The target is a DUF6318 family protein from Brachybacterium paraconglomeratum, or possibly one domain of it.

Target sequence: MTTPPPSIDISGSSDGGGDDGAASDGGGDGASPNAAPAVPAPDPADYPGMDENTEEGAQQFTRYFFALMIWGYETGDSSIIEELYLDTCSVCEANVESMRKYDELGVAWTPVEVDDAVLETMESDSSEYQRMVHYEATVSEHDEPQLDGSEPVAMPSTHYKLQLGINWEDGAWVVGGAALEVDTAS

The starting design is an 89-residue minibinder: LSLSLGGIKLGEPKSEKELRFQVDLLIYIIKRNVKDEEIAEKVAELLKEIMEDPSMTEEELREKIKERGIDISNPMVREALLYVFEQSR

The two are predicted to dock like this:
């Protein structure tokens, strides 16, 4: 049995040439009202210090940002994360486009838990970013929808690696660049 | 074209700012995985020089590698240098 790749976009390529050209069948409106219970948005209180211009604040913001990305796949709601990154971040844009596709089709992941594995500040001489953070997390097993309307696919527990380049601007963190990798090897 | 290196995946940069972010990540990978700290610093400096000089020729790159004693038998070092060279043109 082969494990299909996760839906999350790790490449940052948003050329529109991906396999997400699956037909939108416009499905009936009856599916959405009976969806799984609402998944609450990530709560900033669970990321203490993320609103401070410190090393720890940058790390907590990175956890929050990843949680918003996951929440986007659980709900199709990209409205919070859209406000947190610049158009220089093609990985951010690609994932938001995927979340919007999920919203359009009325599909979503089943809810997941995110467990931190690595959280560290990257030492960098960058002239572009005040902070760079390396984050790794495990996302629990779940079901992912298929954009062609086929039955959902059961996904095993999956390890993600995220690096962010961020700046403190006007009292808040802003993401200028991201890299994301999914470790599908056991 | 893309690069997978040291637990980081990089796709073709869409702007000069995105390339700068990628170079910063490659430096991070190099410093984390190359045990000789002096060599890691020299590789980091060379990565920046390549990005900043789009006219650098392959011959000039080879000369700079030799001058600094950088061992490109390490695939992580070799692939990082070549990636930035190709993307900076």
């Amino acid at each position: 049995m082969t494990t299909p790749p996760p839906s999350i976009d790790i490449s940052g390529s948003s050329d529109g040439g991906g396999d997400d050209g699956a037909a939108s069948d416009g499905g009936g409106d009856g599916a959405s009202p009976n969806a799984a219970p609402a998944v609450p948005a990530p709560d900033p209180a669970d990321y203490p210090g993320m609103d401070e211009n410190t090393e720890e604040g940058a790390q907590q913001f990175t956890r929050y940002f990843f949680a918003l990305m996951i929440w986007g796949y659980e709900t199709g709601d990209s409205s919070i994360i859209e406000e947190l990154y610049l158009d220089t971040c093609s990985v951010c844009e690609a994932n938001v486009e995927s979340m919007r596709k999920y919203d359009e089709l009325g599909v979503a992941w089943t809810p997941v838990e995110v467990d931190d594995a690595v959280l560290e500040t990257m030492e960098s001489d960058s002239s572009e970013y005040q902070r760079m953070v390396h984050y790794e997390a495990t996302v629990s097993e779940h079901d992912e929808p298929q954009l062609d309307g086929s039955e959902p696919v059961a996904m095993p527990s999956t390890h993600y690696k995220l690096q962010l380049g961020i700046n403190w601007e006007d009292g808040a963190w802003v993401v200028g660049g991201a890299a994301l990798e999914v470790d599908t090897a056991s | 074209l893309s690069l997978s290196l040291g637990g980081i995946k990089l796709g073709e940069p869409k702007s000069e700012k995105e390339l700068r972010f990628q170079v910063d990540l490659l430096i991070y990978i190099i410093k984390r995985n190359v045990k000789d700290e002096e060599i890691a610093e020299k590789v980091a400096e060379l990565l920046k020089e390549i990005m900043e000089d789009p006219s650098m020729t392959e011959e000039e790159l080879r000369e700079k590698i030799k001058e600094r004693g950088i061992d490109i038998s390490n695939p992580m070092v070799r692939e990082a240098l070549l990636y930035v060279f190709e993307q900076s043109r």

The site is a stretch of target strands that includes M132, H134, Q163, G165 and G177 to A179. Around it lie the acidic run from E120 to E128, the loop around I10, and T88 and S90. The binder meets it mainly with its first helix. All structures and binding outcomes here are computed, and none has been tested experimentally. Each variant is built on and compared with the template, the best design so far.

What happens with Y28W and R32K? Binder Y28 hydrogen-bonds to target E120 and rests against M122 and H134, while R32 forms a salt bridge with E120. The variant is a far better predicted binder and becomes the template. W28 keeps the M122 and H134 contacts without the hydrogen bond, and K32 only grazes E120. The larger ring may cover this patch better, though the two substitutions cannot be separated.

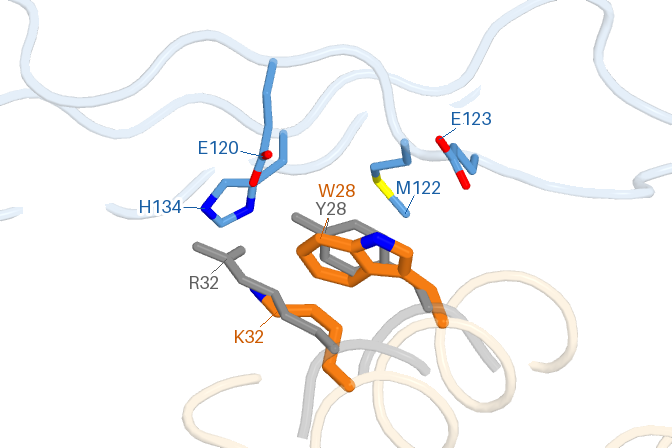
Y28W and R32K beside target E120, M122 and H134, with old side chains gray, new ones orange and target residues blue. Dashes in these pictures mark polar contacts in a single prediction; the description keeps to bonds found in a majority of the models.

How do E18D, F21Y and L25Q fare together? Binder E18 hydrogen-bonds to target S90, L25 touches Q163, and F21 lies across Y129, M132, Q163 to G165 and G177 to A179. By the score, this variant is far inferior. No reliable pose emerges, so any explanation is tentative, but adding polar groups at 21 and 25 may be costly where water is excluded.

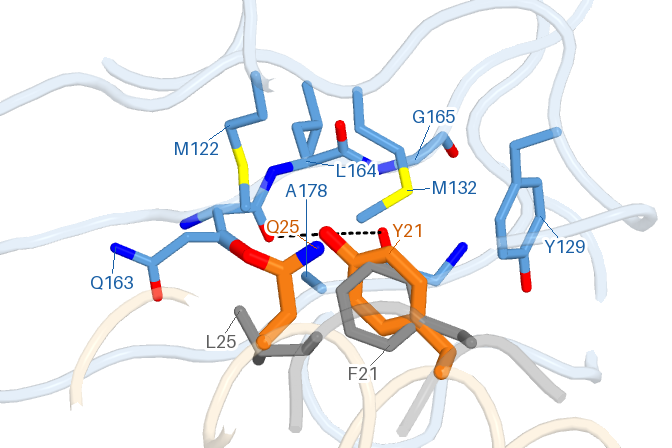
F21Y and L25Q near target M122, Y129, M132 and Q163.

What about G11Q and E18P? Binder G11 grazes target S11, and E18 holds S90. The result is a poorer predicted binder. The pose shifts, with Q11 only brushing S90 and P18 brushing T88. Proline cannot make the glutamate's hydrogen bonds and may also disturb the helix.

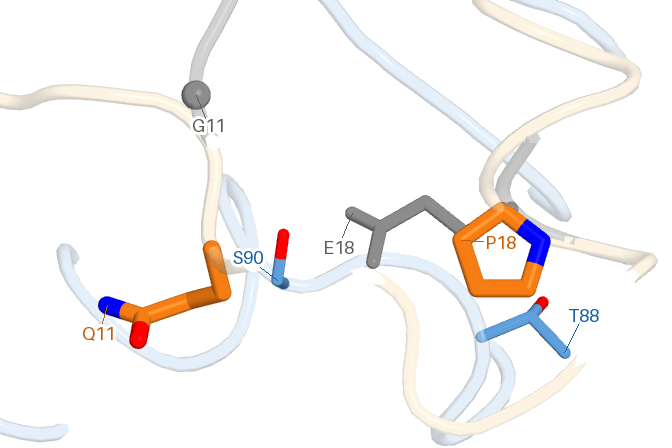
G11Q and E18P near target T88 and S90, with the old binder laid onto the new pose.

What do K9R, S15N and R68E do? Binder K9 touches target I10, S15 grazes T88, and R68 has no steady partner. Predicted binding is essentially unchanged, so the template stays. R9 adds contact with target E181, N15 remains peripheral, and E68 is still off the interface. An added contact need not bring a gain.

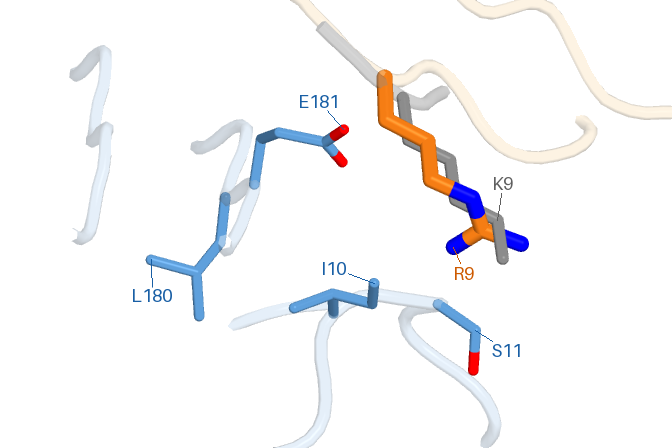
K9R beside target I10, S11, L180 and E181.

Suppose S15N comes with K17N and L25V instead? Binder S15 grazes target T88, K17 touches T88 and E128 and bonds through the backbone to Y129, and L25 meets Q163. This variant is superior by the score, and all three substitutions carry forward. N15 now hydrogen-bonds to target S90 while E18 loses a bond there; N17 keeps T88 and V25 keeps Q163. Since S15N brought no net gain in its earlier company, it probably does not act alone.

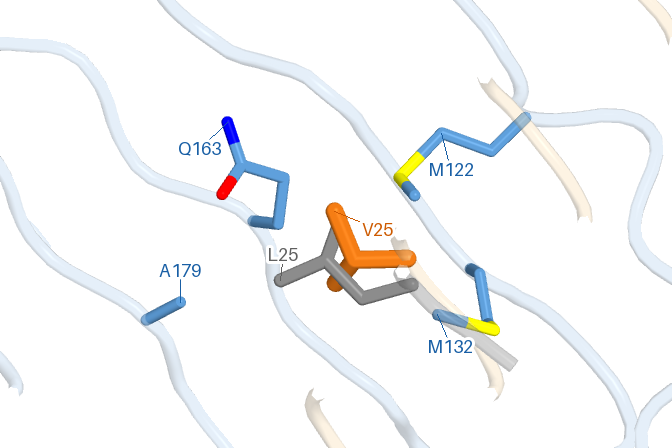
L25V among target M122, M132, Q163 and A179.

Can L3I, G11E and M51V matter, when none of these binder positions has a steady target contact? They give a better predicted binder and the new template. E11 now leans on target I10, and elsewhere binder V25 gains target M122 and binder I27 gains S124. I3 and V51 remain off the interface, so any effect of theirs is presumably indirect.

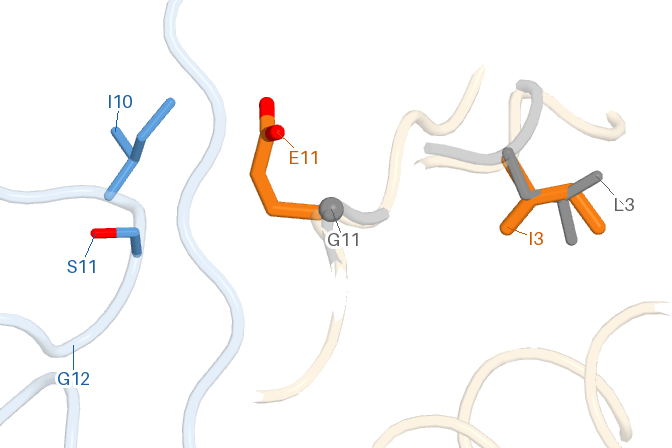
G11E and L3I, with target I10, S11 and G12.

What follows from E11D, V25T and K48E? Binder E11 touches target I10, V25 touches M122 and Q163, and K48 hydrogen-bonds to the backbone of D125. The variant is a far poorer predicted binder. The shorter D11 loses I10, T25 loses Q163, and E48 loses the hydrogen bond. Bringing negative charge toward the acidic loop may compound these losses.

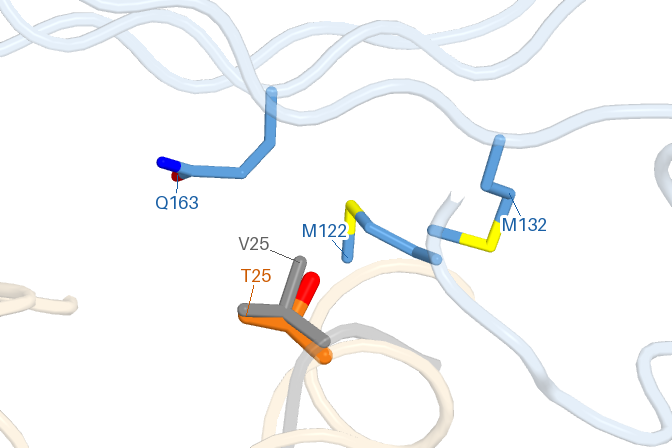
V25T beside target M122, M132 and Q163.

How much do I8N and E18Q change? Both old residues make only glancing contacts, binder I8 with target H134, K161, Q163 and E181, and E18 with S11 and V91. The score rates this variant far inferior. Q18 gains hydrogen bonds to target S90 and the A178 backbone, but N8 touches nothing steadily, and binder E11, N15 and N17 lose contacts. Perhaps I8 helps position the neighboring loop.

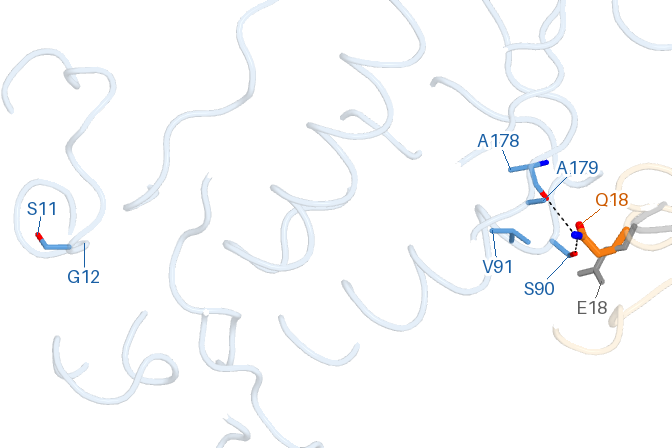
E18Q near target S11, S90, V91 and A178.

And E11G, V25M and W28Y? Binder E11 touches target I10, V25 meets M122 and Q163, and W28 spans M122, E123, S124 and H134. Together they make a much poorer predicted binder. G11 loses its contact, and M25 reaches on to A179. Y28 recovers the E120 hydrogen bond but keeps only M122 of the four partners, suggesting that broad coverage is worth more than that bond.

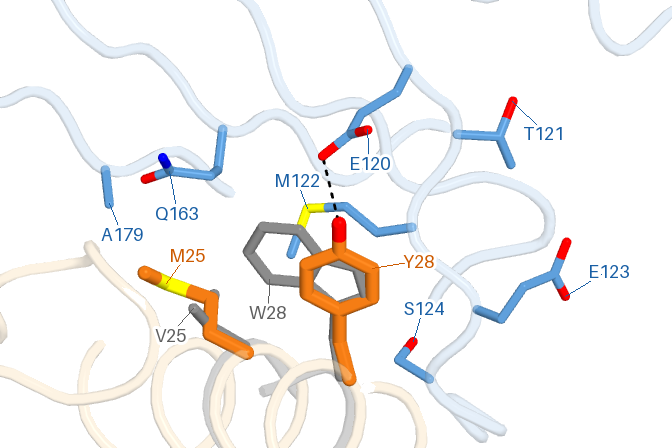
W28Y and V25M near target E120, M122, S124 and Q163.

Where do K14H, F21V and V25T lead? Binder K14 touches target S13, F21 covers its broad strand patch, and V25 meets M122 and Q163. This variant is far inferior by the score. H14 hydrogen-bonds to the target S11 backbone and T25 keeps both partners, but V21 retains only Y129 and G177. Valine is probably too small for the space left by the target's glycines and alanines.

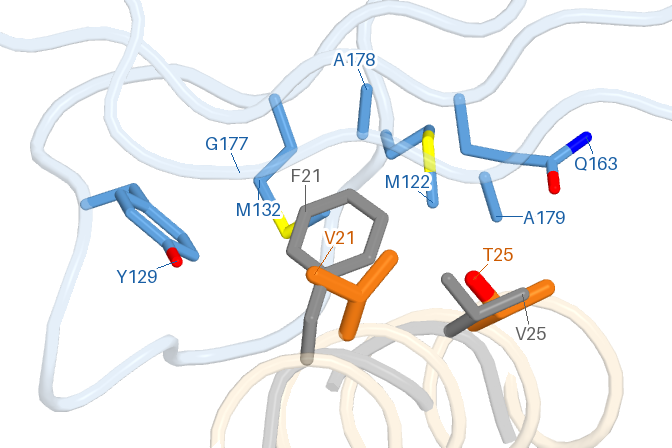
F21V and V25T near target M122, Y129, Q163 and G177.

What is the effect of N15Y and D24Y? Binder N15 hydrogen-bonds to target S90, while D24 bonds to S126 and touches M132, close to the like-charged E128. The pair yields a poorer predicted binder. Both tyrosines pack against the old partners, Y24 adding Y129, but both hydrogen bonds vanish. These serines may prefer compact polar partners.

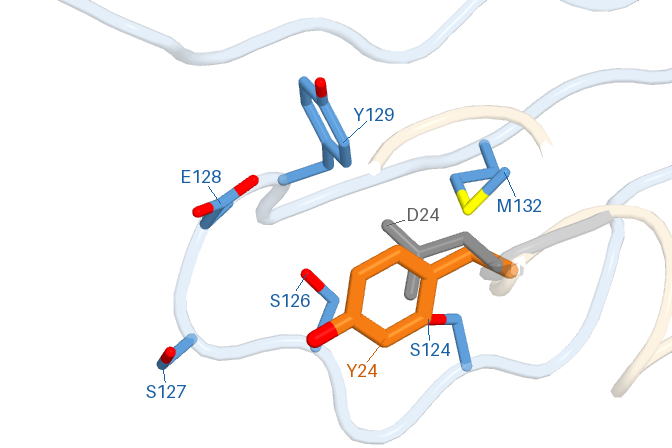
D24Y beside target S126, E128, Y129 and M132.

How does the design respond to I8A, K14I and I27L? Binder I8 lightly touches the target strands, K14 meets S13, and I27 meets S124. Predicted binding is far poorer. The binder adopts a different pose, with A8 against target A94 and N95, and neither I14 nor L27 in steady contact. Light contacts may collectively help set the orientation.

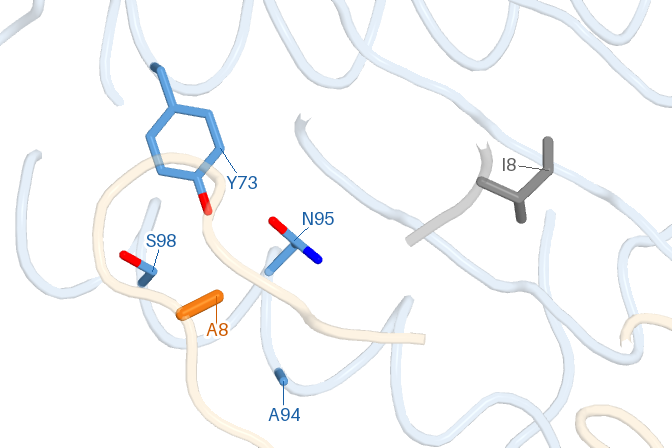
I8A near target Y73, A94, N95 and S98, with the old binder laid onto the new pose.

What comes of E18S, F21V and K31H? Binder E18 grazes target S11 and V91, F21 fills the strand patch, and K31 forms a salt bridge with D125. The score puts this variant far below the template. There is no dependable pose to inspect, but shrinking F21 and giving up a positive charge beside D125 are plausible causes.

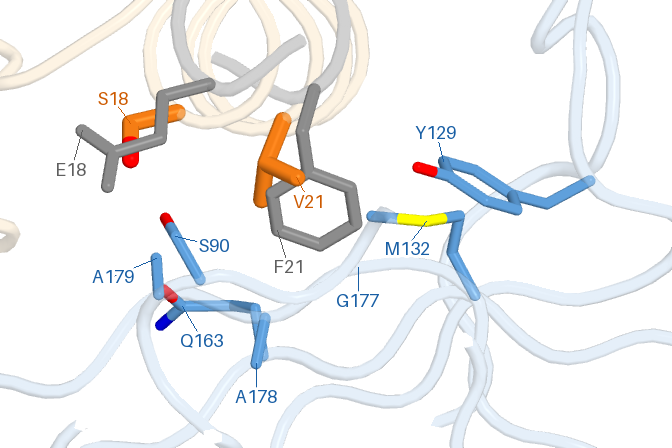
F21V and E18S with target S90, Y129, M132 and G177.

What if leucine enters twice, as N17L and V25L? Binder N17 touches target T88, and V25 touches M122 and Q163. The variant is a far poorer predicted binder. Both leucines keep those partners, so their own contacts do not explain it. Binder E11, N15 and I27 lose theirs, hinting that the helix sits slightly differently.

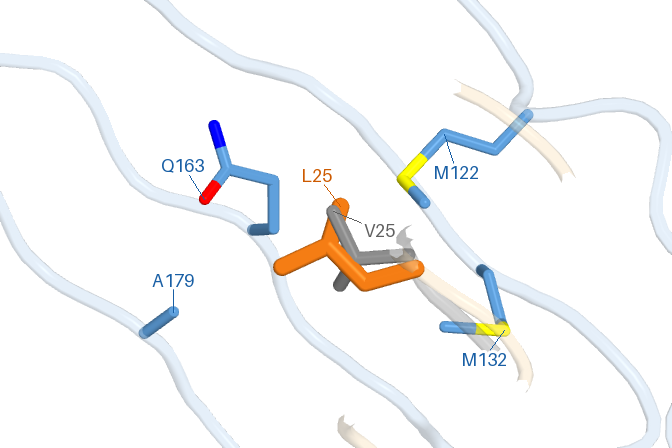
V25L among target M122, M132, Q163 and A179.

How do E18L, F21M and W28H compare? Binder E18 grazes target S11 and V91, F21 covers the strand patch, and W28 spans M122 to S124 and H134. This set is far inferior by the score. The pose shifts and L18 touches nothing steadily. M21 keeps most of the patch, whereas H28 bonds to target E120 and retains only M122 of tryptophan's partners. The smaller ring may be part of the cost.

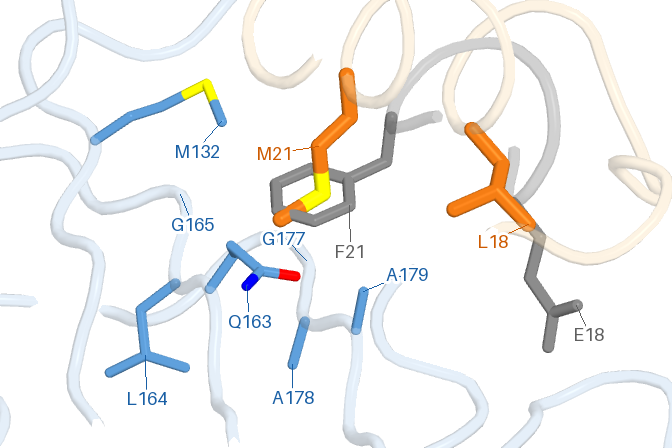
F21M and E18L near target M132, Q163, G165 and A178.

What results from V25L, I27M and K32E? Binder V25 meets target M122 and Q163, I27 meets S124, and K32 forms a salt bridge with E120. A poorer predicted binder results. L25 keeps only Q163, M27 moves to D125, and E32 puts like charges together at E120. That repulsion probably contributes, though leucine at 25 may also fit less well.

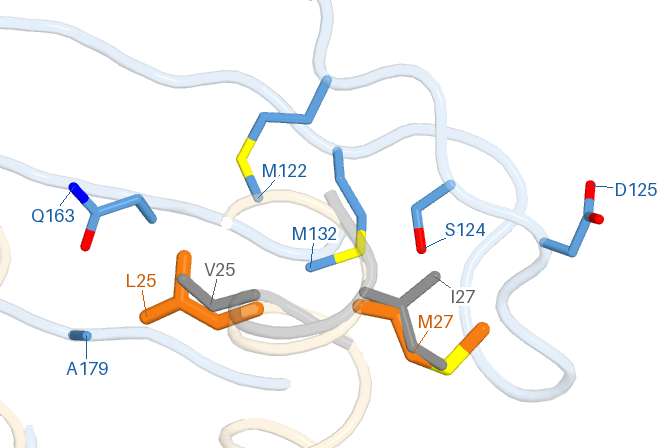
V25L and I27M near target M122, S124, D125 and Q163.

How do I8N, W28Y and K31N turn out? Binder I8 skims the target strands, W28 spans M122 to S124 and H134, and K31 pairs with D125. By the score, the variant is greatly inferior. The pose shifts, and neither asparagine finds a steady partner. Y28 bonds to target E120 but loses E123 and S124, so reduced hold on the acidic loop may be partly responsible.

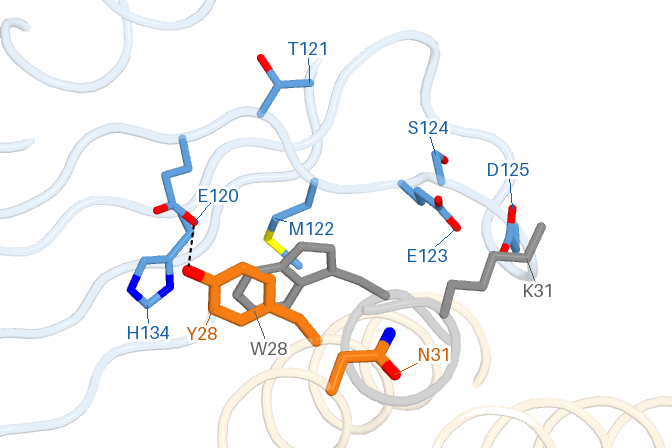
W28Y and K31N near target E120, M122, D125 and H134.

What happens with F21M and D24Q? Binder F21 covers the strand patch, and D24 bonds to target S126 near E128. The variant is about equal as a predicted binder, and the template stays. M21 keeps all its predecessor's partners except G165 and A179. Q24 bonds to the S126 backbone, adds Y129 and removes the like-charge pairing. Either both are tolerated or one offsets the other.

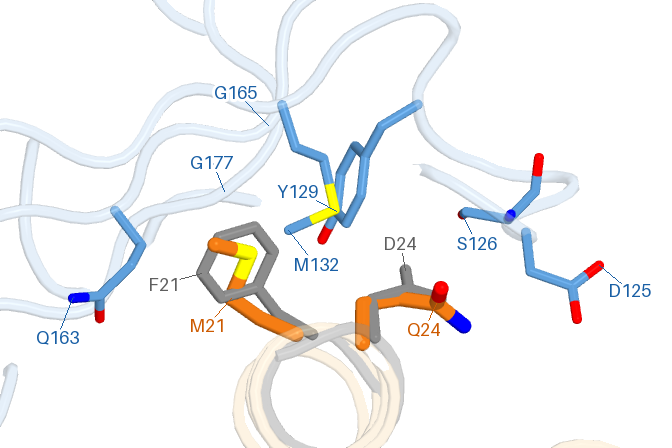
F21M and D24Q near target S126, Y129, M132 and Q163.

The best design overall carries L3I, G11E, S15N, K17N, L25V, Y28W, R32K and M51V. It is a far better predicted binder than the start, with a confidently modelled interface.

Final sequence: LSISLGGIKLEEPKNENELRFQVDVLIWIIKKNVKDEEIAEKVAELLKEIVEDPSMTEEELREKIKERGIDISNPMVREALLYVFEQSR

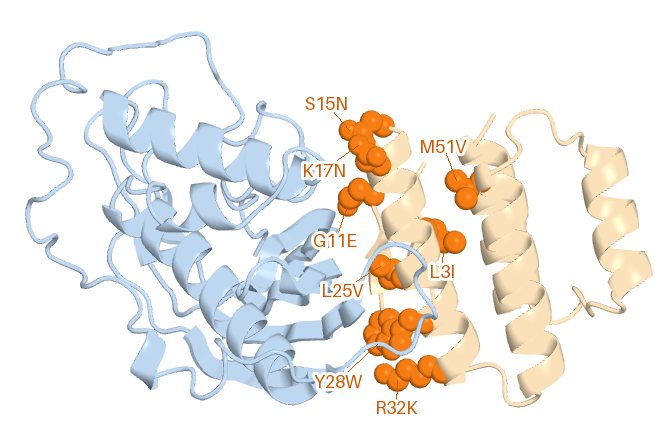
The final complex, with the target pale blue, the binder pale orange and side chains that differ from the start as orange spheres.

The predictions favor a helix with two large nonpolar anchors. Binder position 21 suits phenylalanine over target Y129, M132 and the glycine- and alanine-rich strands, with methionine a possible alternative. Position 28 suits tryptophan over target M122 and H134. Between them, they favor a compact valine at 25. Around these anchors they favor lysines at binder 31, 32 and 48 facing target D125 and E120, hydrogen-bonding side chains at 15 and 24 for target S90 and S126, and E11 against target I10.

They discourage valine at 21, smaller rings at 28, polar or longer residues at 25, and acidic residues at 32 or 48. Every variant that replaced binder I8 or E18 also had poorer predicted binding, despite their light contacts in the final design. Because substitutions always came in groups, these preferences are inferences, strongest where several variants agree.